The target was the head-tail connector protein of Sphingobium sp. JS3065.

Target sequence: MVALITTAEAKTQLGVLSDDQDATIALDAEMATDIVMGYIKKDAAEQEWTAETVPFRIKAAIILVLRALFFSDEGEPLSDAAKALLHRDRDPAVA

Starting binder: SDKSIIKRLIEELEEIYERDSEEEKKRKFRAAVRKYLGDSSEEMAKIREAVEELAEAGRFKHIIRVLKRLLAQ

Backbone model:
């Protein structure tokens, strides 16, 4: 699994200061990345994206999904707000 | 295979989640994780670590959610 956000970045965005949840945070970051990339139907390796090069709107959507996964045990983590960030990054369809 | 192990773990955890008290869930989730993932590969070791952290925190639904997403990949 790949994460387009580092564990250090993820901890900052979650407000977590301790190291007690590093494995959970790393796995949630991978899962958030997978959810977002699956939604836009793109592969990070094909795009040549890393945590350092990923477009800002993609990173922001990953952060939203990560927060939903980390702070809640239920519900759909890909929110309407996250989808709105991603709308321009999906392959265009005939309008 | 790793997917068959994850599938069996999910099935057991869902039974525990439906039937047992919160105290029993914690004990049984930890025991189930050790049973299925205790001798896992290096790749699975990161998953085991996260699941053990989540079980200690009492985040039982999140454990099942994580495992189901891994199985779906």
């Amino acid at each position: 699994m790949v994460a387009l956000i580092t564990t250090a970045e993820a901890k900052t965005q979650l407000g977590v200061l301790s190291d007690d949840q590093d494995a959970t945070i790393a796995l949630d970051a991978e899962m958030a990345t997978d959810i977002v990339m699956g939604y836009i139907k793109k592969d990070a390796a094909e795009q040549e994206w890393t945590a350092e090069t990923v477009p800002f709107r993609i990173k922001a959507a990953i952060i939203l999904v990560l927060r939903a996964l980390f702070f809640s045990d239920e519900g759909e983590p890909l929110s309407d707000a996250a989808k709105a960030l991603l709308h321009r990054d999906r392959d265009p369809a005939v309008a | 295979s790793d997917k068959s192990i994850i599938k069996r773990l999910i099935e057991e955890l869902e039974e525990i989640y439906e039937r047992d008290s919160e105290e029993e869930k914690k004990r049984k989730f930890r025991a189930a994780v050790r049973k299925y993932l205790g001798d896992s590969s290096e790749e699975m070791a990161k998953i085991r670590e996260a699941v053990e952290e989540l079980a200690e925190a009492g985040r039982f639904k999140h454990i099942i959610r994580v495992l189901k997403r891994l199985l779906a990949q």

All structures and binding effects here were computed rather than measured, and may be mistaken.

In the E53→F, H62→L variant, predicted binding was far weaker than in the starting design, which served as the reference. No reliable pose emerged. The binder's E53 had hydrogen-bonded to target A23 and T24, and its H62 to target D28. Neither hydrophobic replacement could make such bonds, though their separate costs were unknown.

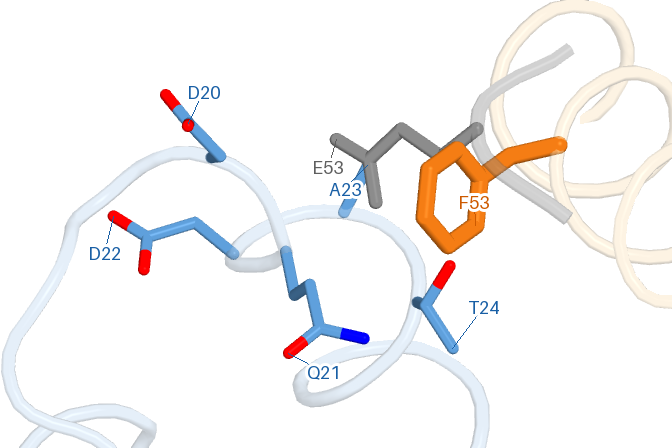
E53→F beside target D20 through T24, with the old side chain gray, the new one orange and target residues blue. Here and below, any dashes link polar atoms that lie close in one sampled model; the discussion ignores those that don't recur across predictions.

With L54→Q, R59→S, H62→F and R65→Y, affinity was expected to fall sharply. The binder's placement became uncertain. Both arginines had gripped the backbone around target L69 and lain against the acidic D73, so losing them plausibly contributed.

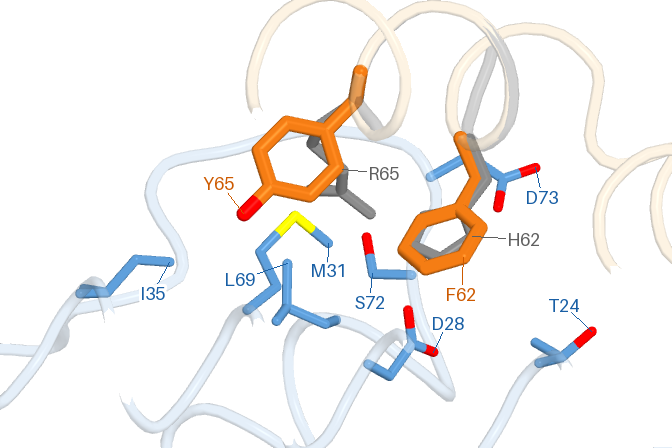
R65→Y and H62→F laid onto the reference pose, near target D28, L69, S72 and D73.

Introducing R59→M alone made modelled binding much weaker, with no dependable pose. From its loop, binder R59 had hydrogen-bonded to the backbone of target L69 and F70 and formed a salt bridge with D73. Methionine offered length but neither charge nor hydrogen-bond donors.

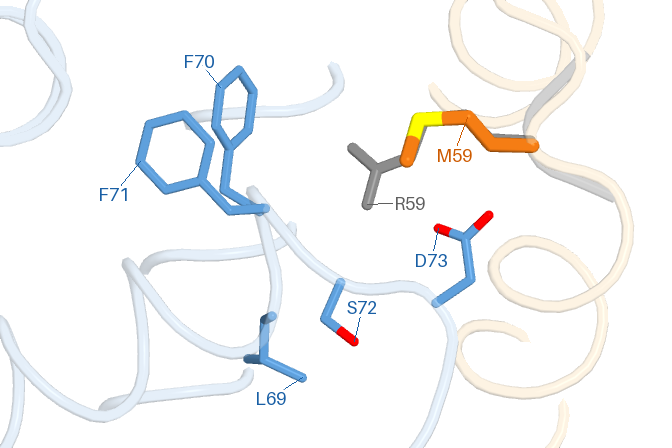
R59→M laid onto the reference pose, beside target L69 through D73.

With R59→K, predicted binding weakened. Lysine only grazed target Q21 and F70, and binder H62 and R65 slipped off target L69. Positive charge alone seemed insufficient: arginine's broad guanidinium group can bond to several partners at once.

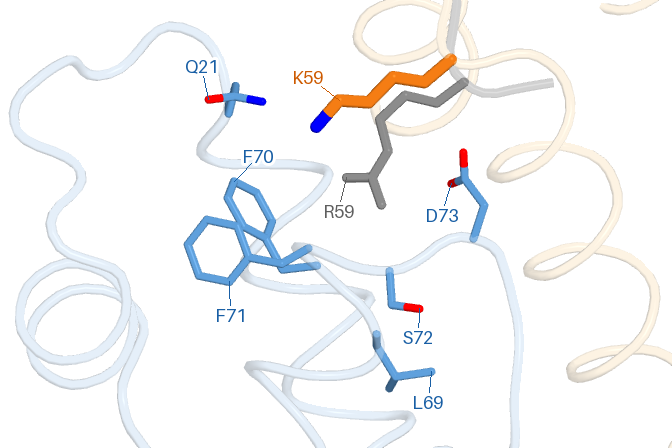
R59→K with target Q21 and L69 through D73.

The E53→D, L54→E variant was judged far worse than the reference in predicted binding, and could not be placed with confidence. Aspartate may have been too short for the hydrogen bonds of binder E53, while glutamate put a charge where leucine had rested on target T24.

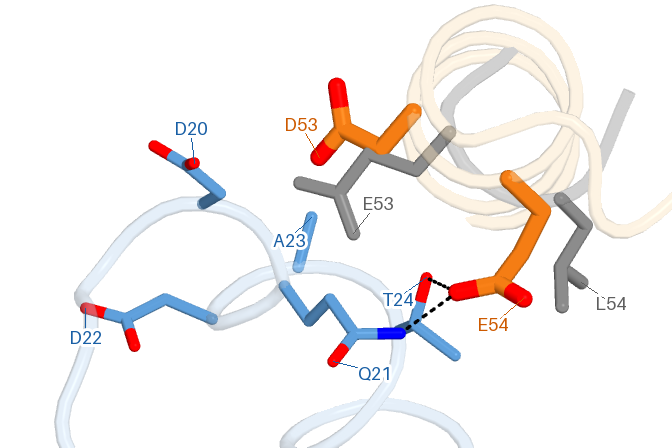
E53→D and L54→E beside target D20 through T24.

E53→N was expected to weaken the complex. Glutamate, in the binder's third helix, had bonded to the backbone of target A23 and T24 and to the T24 side chain. Asparagine bonded only to the backbone of target D20. Backbone amides near the start of a helix welcome a negative charge, which probably favored glutamate.

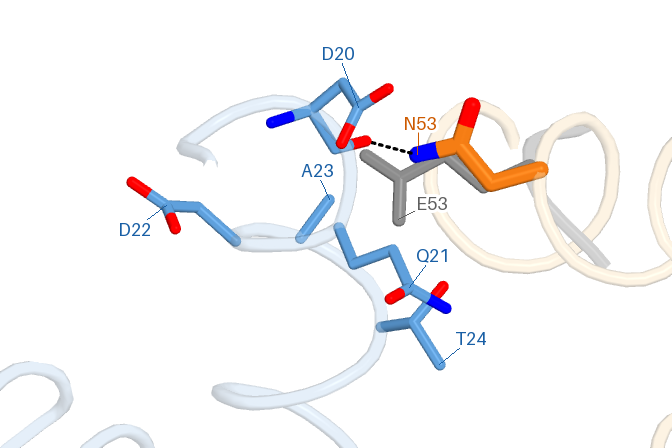
E53→N beside target D20 through T24.

In the variant carrying A50→H, L54→H, K61→R and R65→Q, the computed association was far weaker, and the pose was unresolved. Binder A50 and L54 had sat against target A23, L27 and T24, where histidines might have fitted poorly, but no single swap could be blamed.

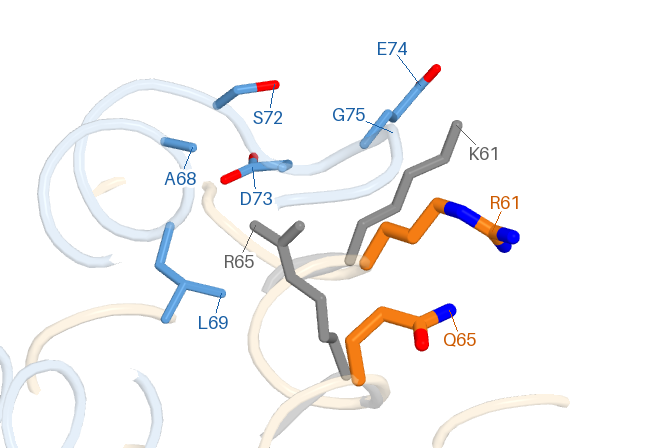
R65→Q and K61→R laid onto the reference pose, near target A68, L69 and S72 through G75.

Given L54→V, affinity was predicted to drop steeply. Valine still touched target T24, and binder K61 even gained a contact with target D73, so the contacts did not explain the loss. Valine's poorer fit to a helix was one possibility.

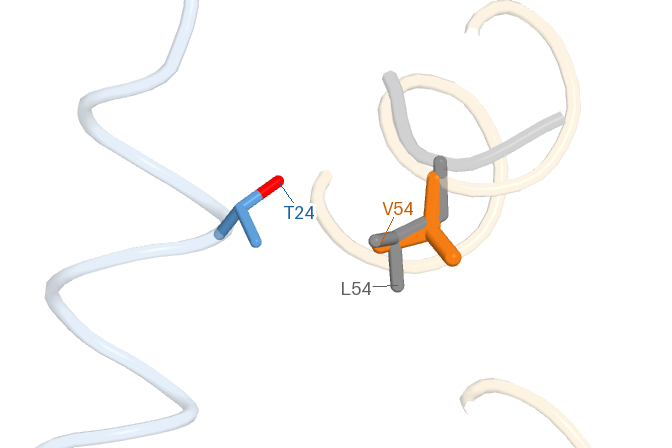
L54→V next to target T24.

Adding E53→D, L54→V, R59→F and R69→E made modelled binding much weaker, leaving no trustworthy pose. The set included the valine already costly alone, disturbed binder E53 and R59, and put an acid where binder R69 had lain on target M31 and I35.

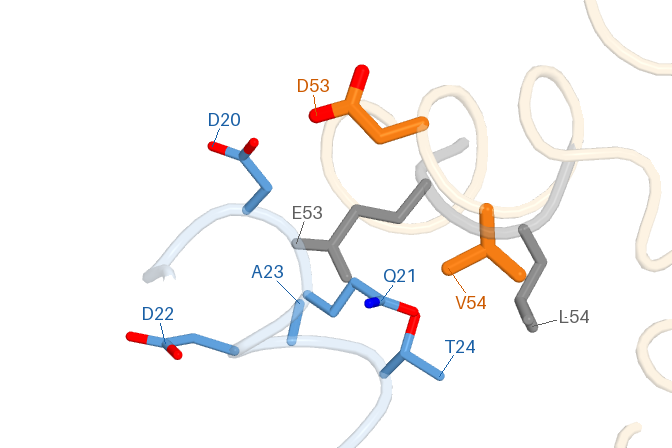
E53→D and L54→V laid onto the reference pose, beside target D20 through T24.

With H62→A and R65→K, computed binding declined. Both sat in the binder's fourth helix. Alanine gave up the hydrogen bond to target D28 and merely brushed D73. Lysine bonded to the backbone of target E74 instead of L69 and S72, and binder R59 also lost part of its hold.

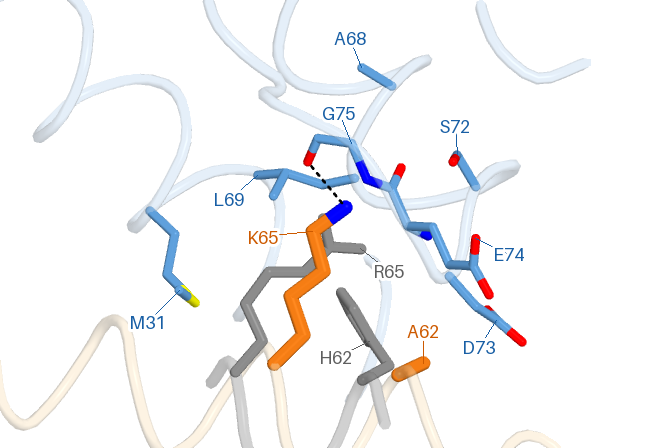
R65→K and H62→A near target M31, L69 and S72 through G75.

The R65→D, Q73→E variant was judged far worse in predicted binding. Aspartate made no lasting contact, and binder position 73, formerly hydrogen-bonded to target D34, now set a like charge beside it. Binder K61 lost its salt bridge to target E74. This acidic surface probably repelled the added acids.

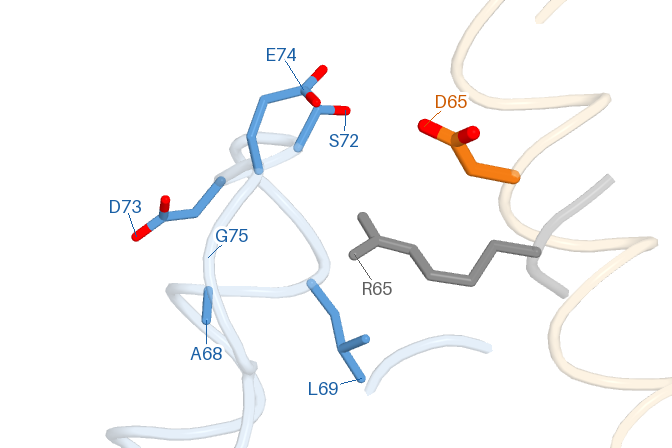
R65→D facing target A68, L69 and S72 through G75.

R59→E was expected to loosen the complex. Glutamate found no stable partner where arginine had paired with target D73. The binder's K61 and H62 also lost their bonds to target E74 and D28, suggesting that R59 helped position its neighbors.

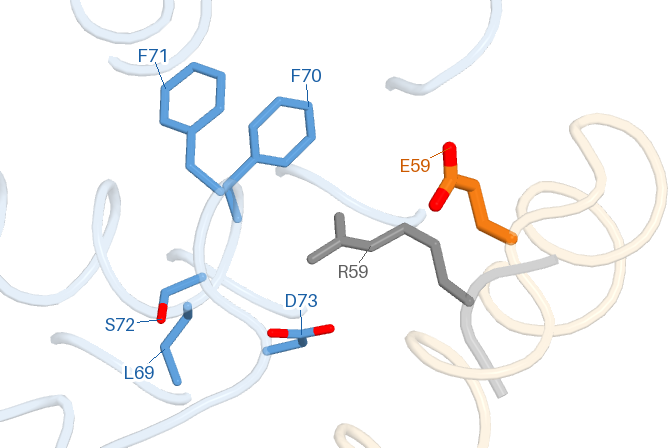
R59→E beside target L69 through D73.

In the variant with E49→D, E53→R, K61→R and Q73→W, predicted binding was weaker than in the reference. R61 preserved the salt bridge to target E74, but D49 hardly reached target A23. R53 traded glutamate's hydrogen bonds for one to the backbone of target D20, and W73 kept target M1 while losing D34.

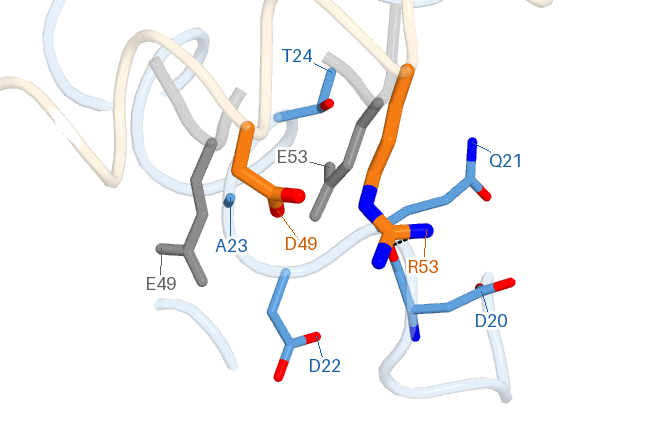
E53→R and E49→D beside target D20 through T24.

Given H62→K, affinity was predicted to increase, and this variant became the reference. Lysine turned histidine's hydrogen bond with target D28 into a salt bridge, bonded to the backbone of target L69 and lay against D73. Binder R59 and R65 released that L69 backbone, with R65 reaching target E74 and G75. A long, positive side chain apparently suited this spot between acids.

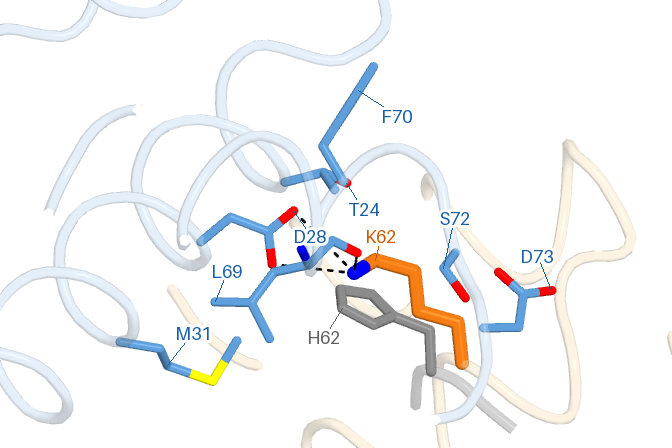
H62→K among target residues including D28, L69, F70 and D73.

Adding E49→A and R65→Q made modelled binding tighter, and both swaps were carried forward. Alanine scarcely met target A23, and glutamine stayed against target D73 and E74 without arginine's backbone bonds. Binder K46 gained a salt bridge to target E30, while K61 lost its own to E74. Removing an acid near an acidic target may have helped, but the contacts gave no clear explanation.

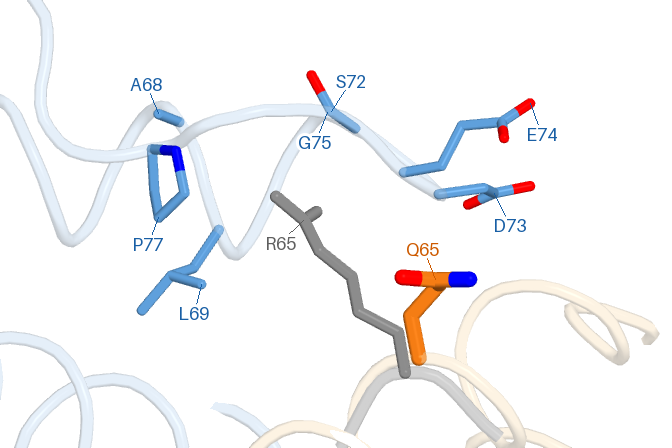
R65→Q near target L69, S72 through G75 and P77.

With A57→R, Q65→R, V66→N and R69→Y, predicted binding improved, giving a new reference. Where alanine had made no lasting contact, R57 formed a salt bridge with target D20 and rested on Q21. The restored R65 regained its backbone bonds to target S72, E74 and G75, and N66 kept valine's contact with target M31. Y69 gave up arginine's contacts with target L69, G75 and P77, but covered M31 and I35 and hydrogen-bonded to D34. The credit belonged to the set as a whole.

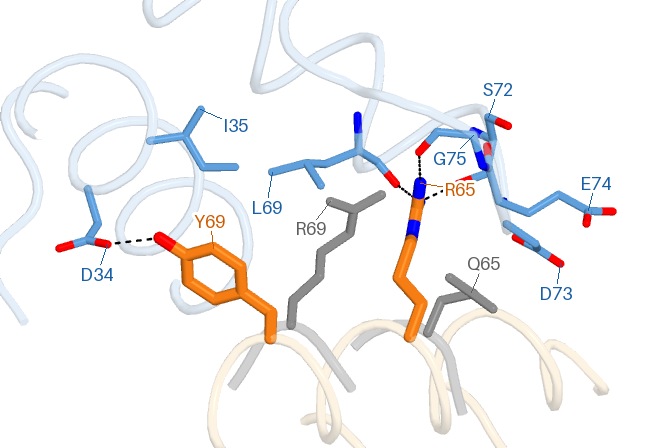
Q65→R and R69→Y near target D34, I35, L69 and S72 through G75.

The S4→D, I64→L variant was judged about equivalent in predicted binding, so the reference stayed. These positions, in the binder's first and fourth helices, had no persistent target contact before or after.

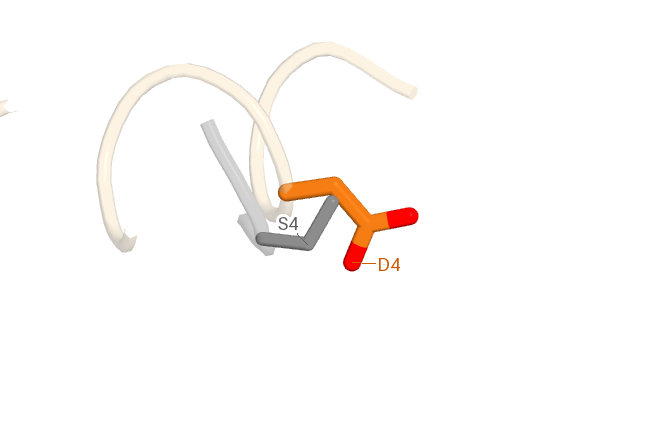
S4→D, with no target residue close enough to draw.

D2→R and S41→D were expected to leave the complex essentially unchanged, and were not kept. Neither the binder's first-helix position 2 nor its loop position 41 engaged the target, which probably explained why these charge changes mattered so little.

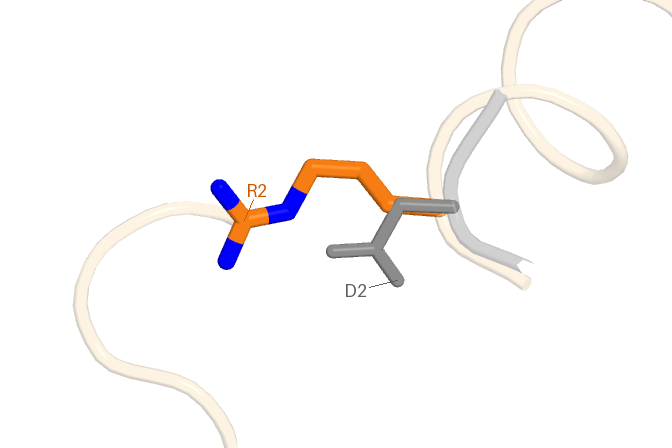
D2→R, with no target residue close enough to draw.

In the R59→Y variant, computed binding was weaker than in the reference. Tyrosine lost the bonds to target F70 and D73 and found no lasting replacement. Binder K62 moved to the backbone of target F70 and lost its D28 salt bridge, again suggesting that R59 supported its neighbors.

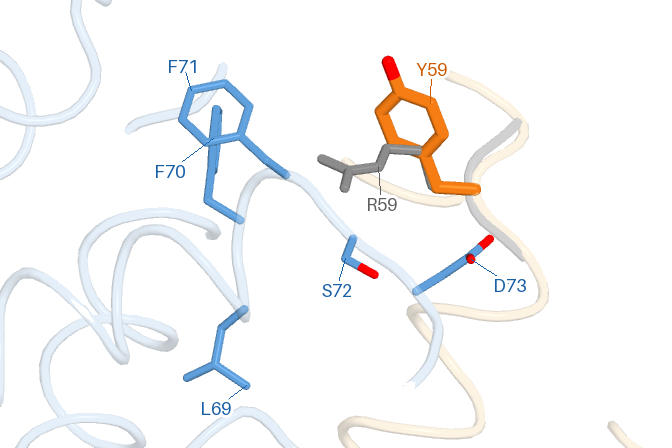
R59→Y beside target L69 through D73.

The best design overall, predicted to bind far better than the start, carried E49→A, A57→R, H62→K, V66→N and R69→Y: SDKSIIKRLIEELEEIYERDSEEEKKRKFRAAVRKYLGDSSEEMAKIRAAVEELAERGRFKKIIRNLKYLLAQ

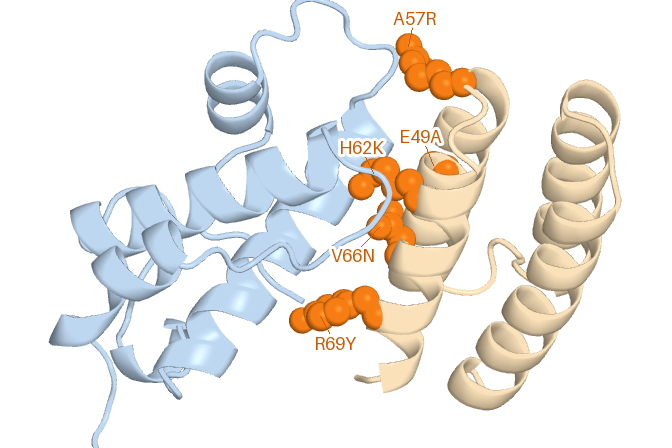
The final complex, with the target pale blue, the binder pale orange and side chains that differ from the start as orange spheres.

The predictions favored a binder that met this acidic target with well-placed positive side chains. At the center were arginine at 59, for target D73 and the F70 backbone, and lysine at 62, for target D28 and the L69 backbone. Binder R57 and K46 paired with target D20 and E30. Arginine at 65 bonded to the backbone of the target's S72 to G75 loop, although glutamine also appeared there in an improved variant.

On one flank, the predictions favored glutamate at binder 53 for target A23 and T24, with leucine at 54 and a small alanine at 50 packed alongside. On the other, the best design covered target M31 and I35 with binder N66 and Y69, and offered target D34 neutral hydrogen-bonding partners in Y69 and Q73, though none of these was tested alone.

The predictions argued against replacing binder R59, even with lysine, against shortening E53 or L54, and against placing acids opposite target D34 or the D73 and E74 pair. The swaps tried away from the interface offered no predicted gain.